The target was a VapC toxin family PIN domain ribonuclease from Phreatobacter, and the binder was an antibody Fv. Structures and outcomes were computed, not measured, so every statement about binding is a prediction from a modeled interface.

Target sequence: MDAIDTNILVRIIIRDDEDMYRRAAAALSQGPVLVPTTVLLEAEWVLRGRYGLDRDAIADSLTAFLGLPQVETQTPDAIHSALKLMRAGIDFADALHLSTAAPARRFVTLDVPLARRAQRLATPTPVSLA

Starting design: VH: QVQLQESGAELMKPGASVKLSCKTSGYTITSYYIEWLKQRPGHGLEWVGEIFPYNGNTKYNEKFKGRATFTADTSSNMAYMQLSSLTTEDSAIYYCARGLPLLILLMDYWGQGTSVTVSS VL: DIVMTQSPSSLSVSAGEKVTLSCKSSQSLLDKYLKINALAWYQQKPGQAPKLLIYGASTRYSGVPDRFTGSGSGTDFTLTISSVQAEDLAVYYCQNSLSFPATFGAGTKLELK

In silico complex, binder last:
């Protein structure tokens, strides 16, 4: 099973260069591929920062990519939770931190808006304001 | 909530040009493709083409290439289709729709449609 | 261009019945890179724009009731409605989403008896 990097993921999602798309998509044709959690984090940053996609477009794109039959993640339930929190308004990096924080009993933050949003949501790890 | 609001009905003469508008709201217009479609009774749905407002890239169905032109004004959340050299076969309902970025040619939100009638 | 052929052209059924709609493409819709069958189903009620029901041959779009099931692969595809309700009265279109240009079937009109 091969793992793929951020550029492969981004080229497949954006498809603004057909030749680069074809090369990136060919990496998916060999069998199951792993998307590392850190690659998902970087992909969100690139899609937002370089391509200006909004929150929902990024969540839609990542959800569709992760739904491909050959694509696997290290922690599928945590990734699903993180995308759900992202759609609910939490920045993706924070959503990933919260969703992958097991076995911690709580997630401690200085970010007041994050703590307030998390109290209104069913987060995988309880959030406390420091 | 995502909405695409299309311009009102158009009555046109053969040989004229028409410009249809599509106002988007509830999302960032540069995040998704805008697809244009034509629907006539008895002829079903036809894809006219698409624009990616982020970079202005377009693709046209060959049937309409040279007559259809897509533009977008991202500051006003507007997309446009201009269709020139109209004939009575261009009488149809025209839709704009939002296209998903990863899986091409998938249209999740549609405008209400604009009726174009071309008669001599 | 990929030709999409739907059958039947119309279908009249009683509420609660199971309905099966057929869609065939002139060439395989299997995306050899993404390993999905690039076929979409749309529902169009009278006076309304089409609505996306199914993509990737079998994946329901968000908010679509589970009585709608897409299946098939390659060139042969099926939309099944397990228990037809009055609100399901519409024309159903299949669409090639593999390659440009997008192409649609002629539609299947679903009516209640």
């Amino acid at each position: 099973m091969d793992a793929i990097d951020t550029n492969i993921l981004v080229r497949i999602i954006i498809r603004d260069d057909e030749d680069m798309y074809r090369r990136a998509a060919a990496a998916l044709s060999q069998g199951p591929v792993l998307v590392p959690t850190t690659v998902l984090l970087e992909a969100e940053w690139v899609l937002r920062g370089r391509y200006g996609l909004d929150r929902d477009a990024i969540a839609d794109s990542l959800t569709a990519f992760l739904g491909l039959p050959q694509v696997e993640t290290q922690t599928p339930d945590a990734i699903h939770s993180a995308l759900k929190l992202m759609r609910a308004g939490i920045d993706f990096a924070d959503a990933l931190h919260l969703s992958t924080a097991a076995p911690a009993r709580r997630f401690v933050t200085l970010d007041v808006p994050l703590a307030r949003r998390a109290q209104r949501l069913a987060t995988p790890t309880p959030v406390s304001l420091a | 909530q995502v909405q695409l609001q299309e311009s009102g009905a158009e009555l046109m003469k053969p040989g004229a040009s028409v410009k249809l508008s599509c106002k988007t709201s509830g999302y960032t217009i540069t995040s998704y493709y805008i697809e244009w479609l034509k629907q006539r009774p008895g002829h079903g749905l036809e894809w006219v083409g698409e624009i990616f407002p982020y970079n202005g890239n377009t693709k046209y169905n060959e049937k309409f290439k040279g007559r259809a032109t897509f533009t977008a004004d991202t500051s006003s959340n507007m997309a446009y289709m201009q269709l020139s050299s109209l004939t009575t076969e261009d009488s149809a309902i025209y839709y704009c729709a939002r296209g998903l970025p990863l899986l091409i040619l998938l249209m999740d939100y549609w405008g209400q449609g604009t009726s174009v009638t071309v008669s001599s | 261009d990929i030709v999409m052929t739907q059958s039947p052209s119309s279908l009249s059924v009683s509420a609660g019945e199971k309905v099966t709609l057929s869609c065939k493409s002139s060439q395989s819709l299997l995306d050899k890179y993404l390993k999905i069958n690039a076929l979409a189903w749309y529902q169009q009620k009278p006076g309304q724009a089409p609505k996306l029901l199914i993509y990737g041959a079998s994946t329901r779009y968000s908010g679509v009731p589970d009585r709608f099931t897409g299946s098939g692969s390659g060139t042969d595809f099926t939309l099944t409605i397990s228990s037809v309700q009055a609100e399901d009265l519409a024309v159903y279109y299949c669409q090639n989403s593999l390659s440009f240009p997008a192409t649609f079937g002629a539609g299947t009109k679903l009516e209640l008896k």

Numbering is sequential along each chain, not by an antibody scheme. At the start, heavy-chain L102 in CDR-H3 sat on a hydrophobic patch of target I12, I13, A64 and F65. In CDR-H1, heavy-chain T28, S31 and Y32 formed hydrogen bonds along the target stretch from D54 to D60. Light-chain residues 33 to 36, in CDR-L1, lay against the target's A25 helix and L68–Q70 loop.

## Design 1

The replacements were heavy-chain T28S and light-chain I36L. The threonine had hydrogen-bonded to target D54, and the isoleucine had rested on target L68 and P69. Predicted binding moved sharply downward. No reliable pose emerged, leaving the cost of these conservative changes unexplained.

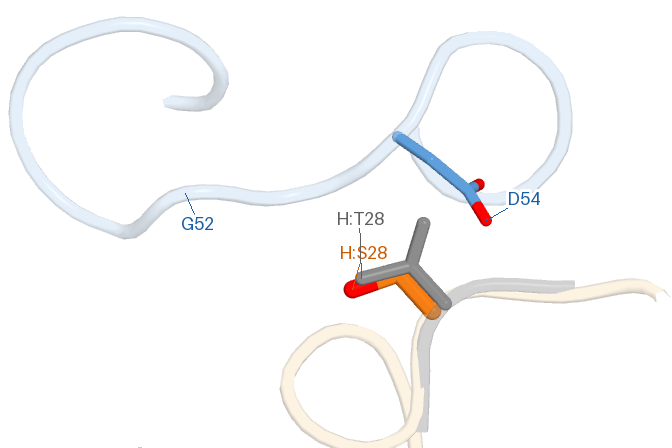
Heavy-chain T28S near target G52 and D54, with the old side chain gray, the new one orange and target residues blue. These views use one predicted model apiece and draw its polar contacts as dashes; the text goes by what most predictions agree on, which may be fewer bonds.

## Design 2

Heavy-chain F52Y and light-chain A38Q changed residues with no consistent target contact. Built from the starting design, this variant was predicted to be the stronger binder, and both replacements were carried forward. The tyrosine grazed target I14, while the glutamine made no lasting contact, which did little to explain the gain.

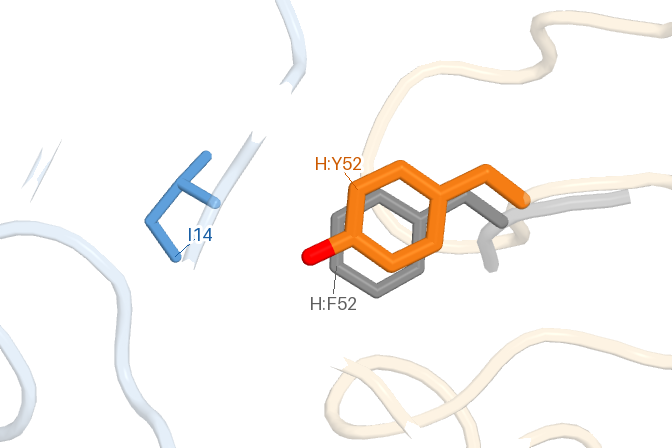
Heavy-chain F52Y beside target I14.

## Design 3

Heavy-chain L102F came with light-chain L34S. The heavy-chain leucine had packed against target I12, I13 and F65, and the light-chain one against target L68. In silico, affinity fell far below that of the best design so far. The variant could not be placed reliably. The ring may have crowded the patch, or serine may have offered too little nonpolar surface.

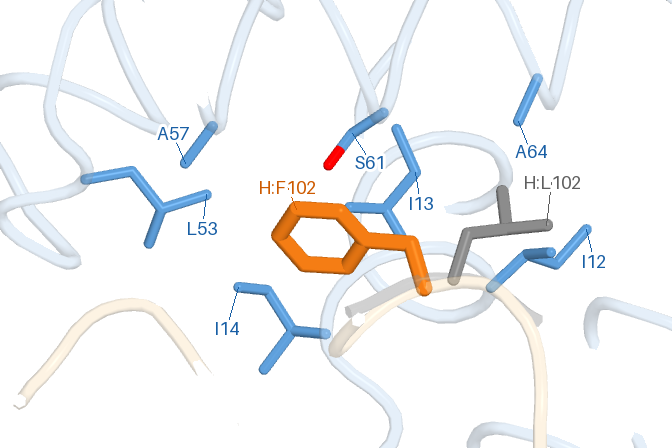
Heavy-chain L102F laid onto the earlier design's pose, near target I12, I13 and A64.

## Design 4

Heavy-chain S31I and Y33F each removed a hydroxyl. The serine had touched target L53 and hydrogen-bonded to the target D54 backbone, while the tyrosine had brushed target R15. The swaps were expected to leave a much weaker binder. The pose was uncertain, but isoleucine cannot supply serine's side-chain hydrogen bond, which may have contributed.

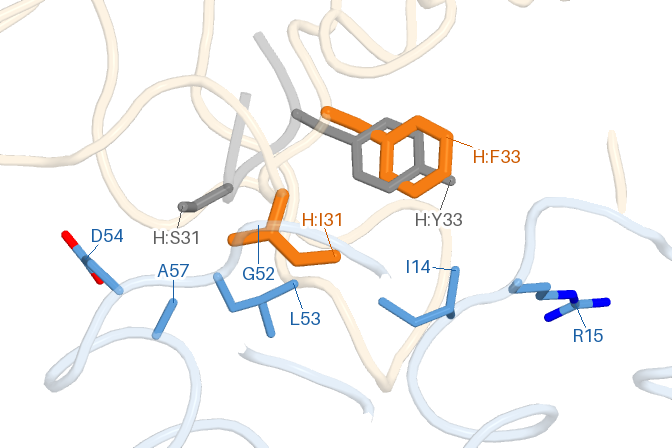
Heavy-chain S31I and Y33F near target R15, L53 and D54.

## Design 5

Heavy-chain T28V and S31N both replaced hydrogen-bond partners of target D54. Binding was predicted to deteriorate severely. No dependable complex was available to interpret, although valine keeps threonine's shape without the hydroxyl that suits an aspartate.

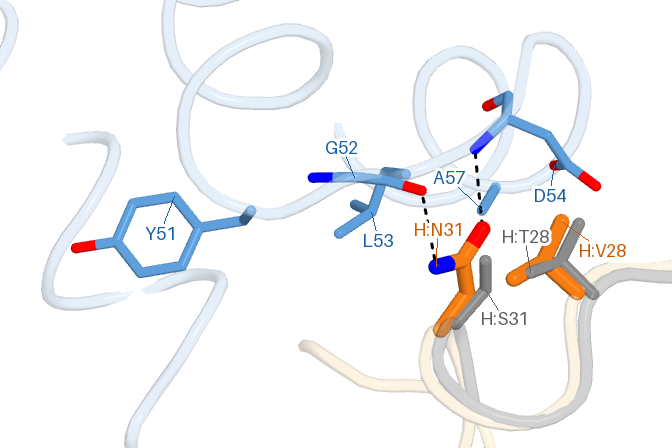
Heavy-chain S31N and T28V around target L53 and D54.

## Design 6

Heavy-chain S31A and Y52L replaced the serine at target L53 and D54 and the tyrosine near target I14. The direction of predicted binding was downward. Alanine only skimmed target Y51 and L53, and leucine met target D16. The serine's hydrogen bond disappeared, as did those from the heavy-chain T28 backbone to target D54 and from heavy-chain Y32 to target D60, suggesting that CDR-H1 had loosened.

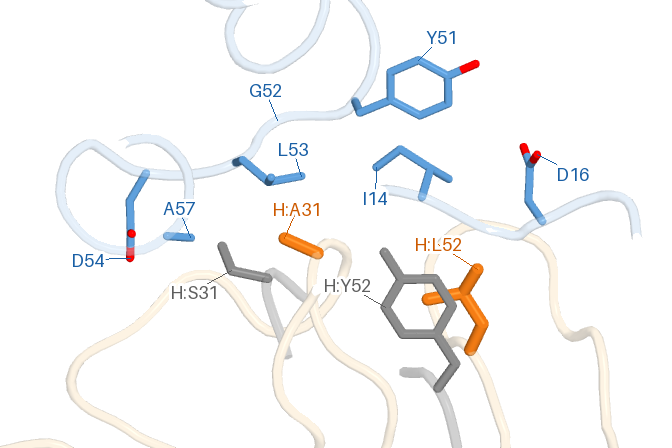
Heavy-chain S31A and Y52L with target I14, D16, L53 and D54.

## Design 7

Heavy-chain S31I, at the contact with target L53 and D54, was paired with heavy-chain Y54F, whose tyrosine had leaned on target Y51. Built from the best design so far, the variant was modeled as by far the weaker binder. Its placement was unresolved, as in design 4. That cast suspicion on the shared isoleucine, though it was never tested alone.

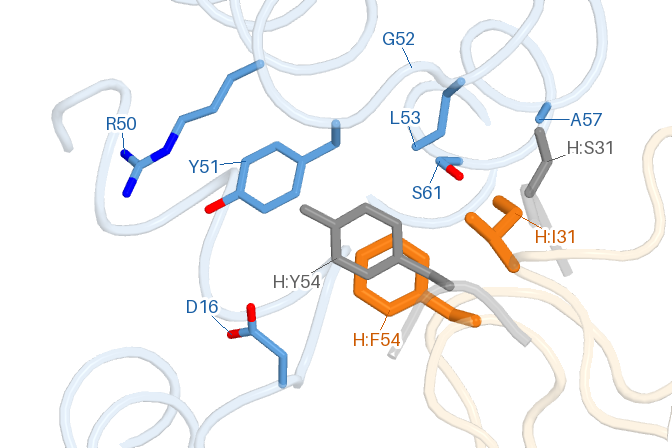
Heavy-chain S31I and Y54F near target R50, Y51 and L53.

## Design 8

Heavy-chain S31N was combined with light-chain L34A. The serine had engaged target L53 and D54, and the leucine had packed against target L68, with a backbone hydrogen bond to target Q70. Computed affinity declined. Asparagine kept the bond to target D54, but heavy-chain T28 lost its packing and backbone bond there, and alanine made only glancing contacts. Either loss could have outweighed gains elsewhere, including a salt bridge from heavy-chain R98 to target D60.

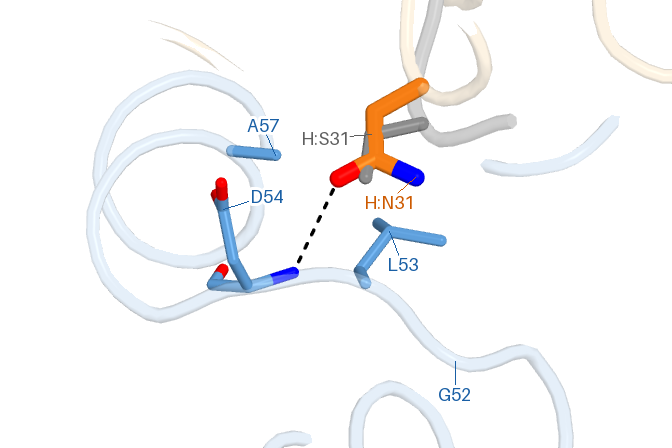
Heavy-chain S31N beside target L53, D54 and A57.

## Design 9

Heavy-chain T28N and light-chain L34W enlarged residues that had contacted target D54 and target L68, respectively. Swapping them in left a far weaker predicted binder. No trustworthy pose was found, so crowding by the larger side chains remained a guess.

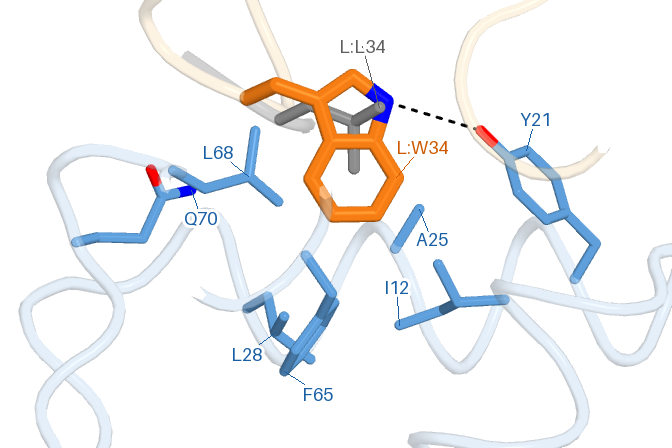
Light-chain L34W among target Y21, L28, L68 and Q70.

## Design 10

The replacements were heavy-chain Y32N and R98S. The tyrosine had covered target A57 and hydrogen-bonded to target D60, which the arginine just reached. Binding was expected to deteriorate. Asparagine only brushed target A57, and serine made no stable contact. Both were probably too short to engage target D60.

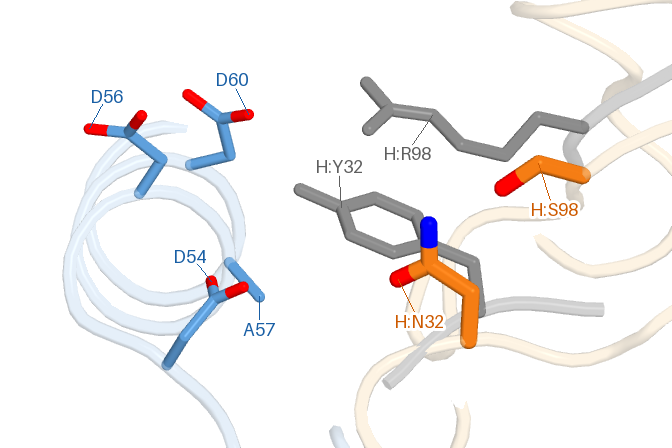
Heavy-chain Y32N and R98S near target A57 and D60.

## Design 11

Heavy-chain I34M came with heavy-chain P101L. The isoleucine had no persistent target contact, and the proline had lightly touched target I13, A57 and S61. Predicted binding moved sharply upward, and both replacements were carried forward. Leucine packed against target I13 and L53, while methionine stayed out of regular contact. Burying more hydrophobic surface beside heavy-chain L102 was a plausible reason, although the replacements were not separated.

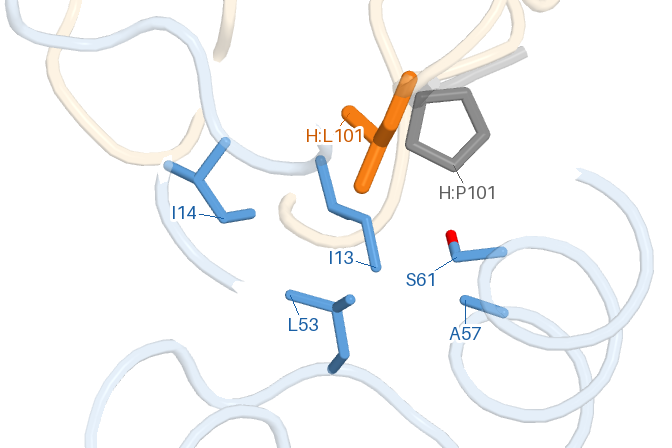
Heavy-chain P101L with target I13, L53, A57 and S61.

## Design 12

Heavy-chain Y32F and L101F replaced the tyrosine at target A57 and D60 and the leucine on target I13 and L53. In silico, affinity declined steeply from the best design so far. Heavy-chain F32 lost the hydrogen bond to target D60, while heavy-chain F101 kept the leucine's partners and added target I14. The missing hydroxyl or an awkwardly fitting ring may have cost more than the new contacts returned.

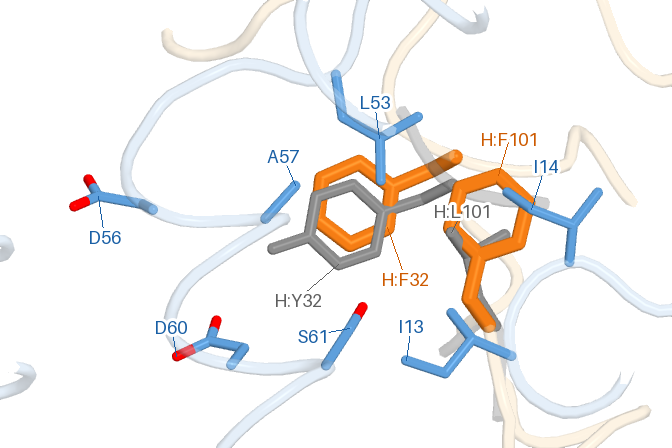
Heavy-chain L101F and Y32F near target I13, I14, L53 and D60.

## Design 13

Heavy-chain L101P and light-chain Q38A restored two starting residues. The leucine had covered target I13 and L53, and the glutamine had no regular contact. Binding was predicted to deteriorate greatly. Proline lay against target D60 and S61 instead of the hydrophobic pair, and alanine made no lasting contact. Since heavy-chain M34 remained, this supported a role for the leucine, though the light-chain change may also have mattered.

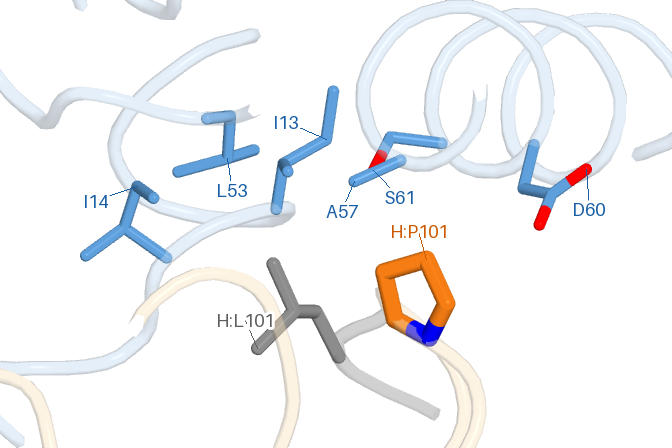
Heavy-chain L101P with target I13, L53, D60 and S61.

## Design 14

Heavy-chain T30Y and L102R replaced a threonine grazing target G52 and the leucine on target I12, I13, A64 and F65. These swaps were expected to leave a much weaker binder. Tyrosine settled against target G52, but arginine only skirted target I13 to R15, and heavy-chain L101 lost its packing on target I13. A charged group was probably ill suited to this nonpolar patch.

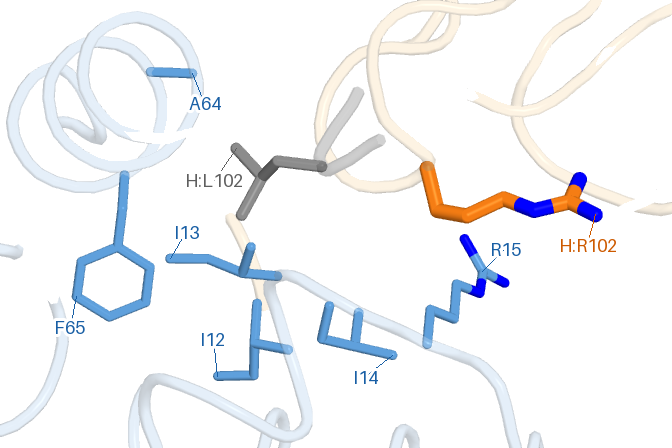
Heavy-chain L102R near target I12, I13, R15 and F65.

## Design 15

Heavy-chain Y27R and L101I changed a tyrosine at the edge of target D54 and the leucine on target I13 and L53. Modeled binding deteriorated sharply. Arginine formed a salt bridge with target D56, and isoleucine kept the leucine's partners and added target S61. Heavy-chain T28 lost its backbone bond to target D54, but the contacts did not clearly explain so large a drop.

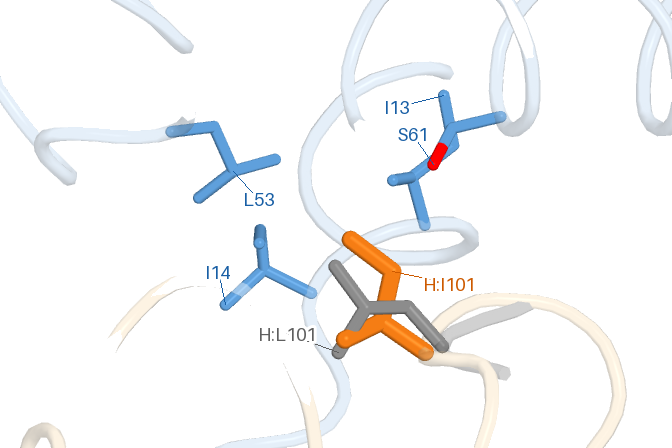
Heavy-chain L101I beside target I13, L53 and S61.

## Design 16

Heavy-chain T28S was paired with light-chain Y33D. The threonine had bonded to target D54, and the tyrosine had lain across target A25 and A26. The predicted direction for binding was downward. Serine kept the backbone hydrogen bond but lost the side-chain one, and aspartate no longer covered target A26. Either the lost bond or a charge beside nonpolar alanines could have been responsible.

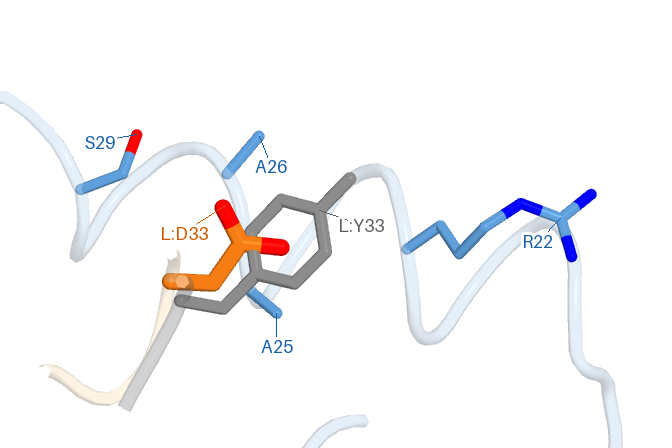
Light-chain Y33D near target R22, A25, A26 and S29.

## Final design

Design 11 was the best overall and was predicted to bind far better than the start. It carried heavy-chain I34M, F52Y and P101L and light-chain A38Q.

Final sequence: VH: QVQLQESGAELMKPGASVKLSCKTSGYTITSYYMEWLKQRPGHGLEWVGEIYPYNGNTKYNEKFKGRATFTADTSSNMAYMQLSSLTTEDSAIYYCARGLLLLILLMDYWGQGTSVTVSS VL: DIVMTQSPSSLSVSAGEKVTLSCKSSQSLLDKYLKINQLAWYQQKPGQAPKLLIYGASTRYSGVPDRFTGSGSGTDFTLTISSVQAEDLAVYYCQNSLSFPATFGAGTKLELK

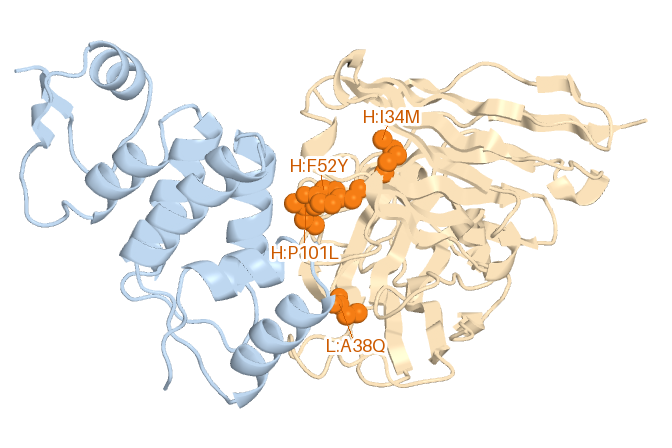
The final complex, with the target pale blue, the binder pale orange and side chains that differ from the start as orange spheres.

The predictions favored leucines at heavy-chain 101 and 102, covering target I12, I13, L53, A64 and F65. Beside this hydrophobic center, they favored hydroxyl-bearing heavy-chain T28, S31 and Y32 for hydrogen bonds to target D54 and D60, with heavy-chain Y54 against target Y51. Light-chain Y33, L34 and I36 supplied aromatic and aliphatic packing on target A25, A26, L68 and P69.

Because replacements came in pairs, individual preferences remained inferences. The predictions argued against aromatic rings at either central leucine, proline or isoleucine at heavy-chain 101, and arginine at heavy-chain 102. They also disfavored disturbing the CDR-H1 hydrogen bonds or resizing light-chain L34, even where new contacts appeared elsewhere.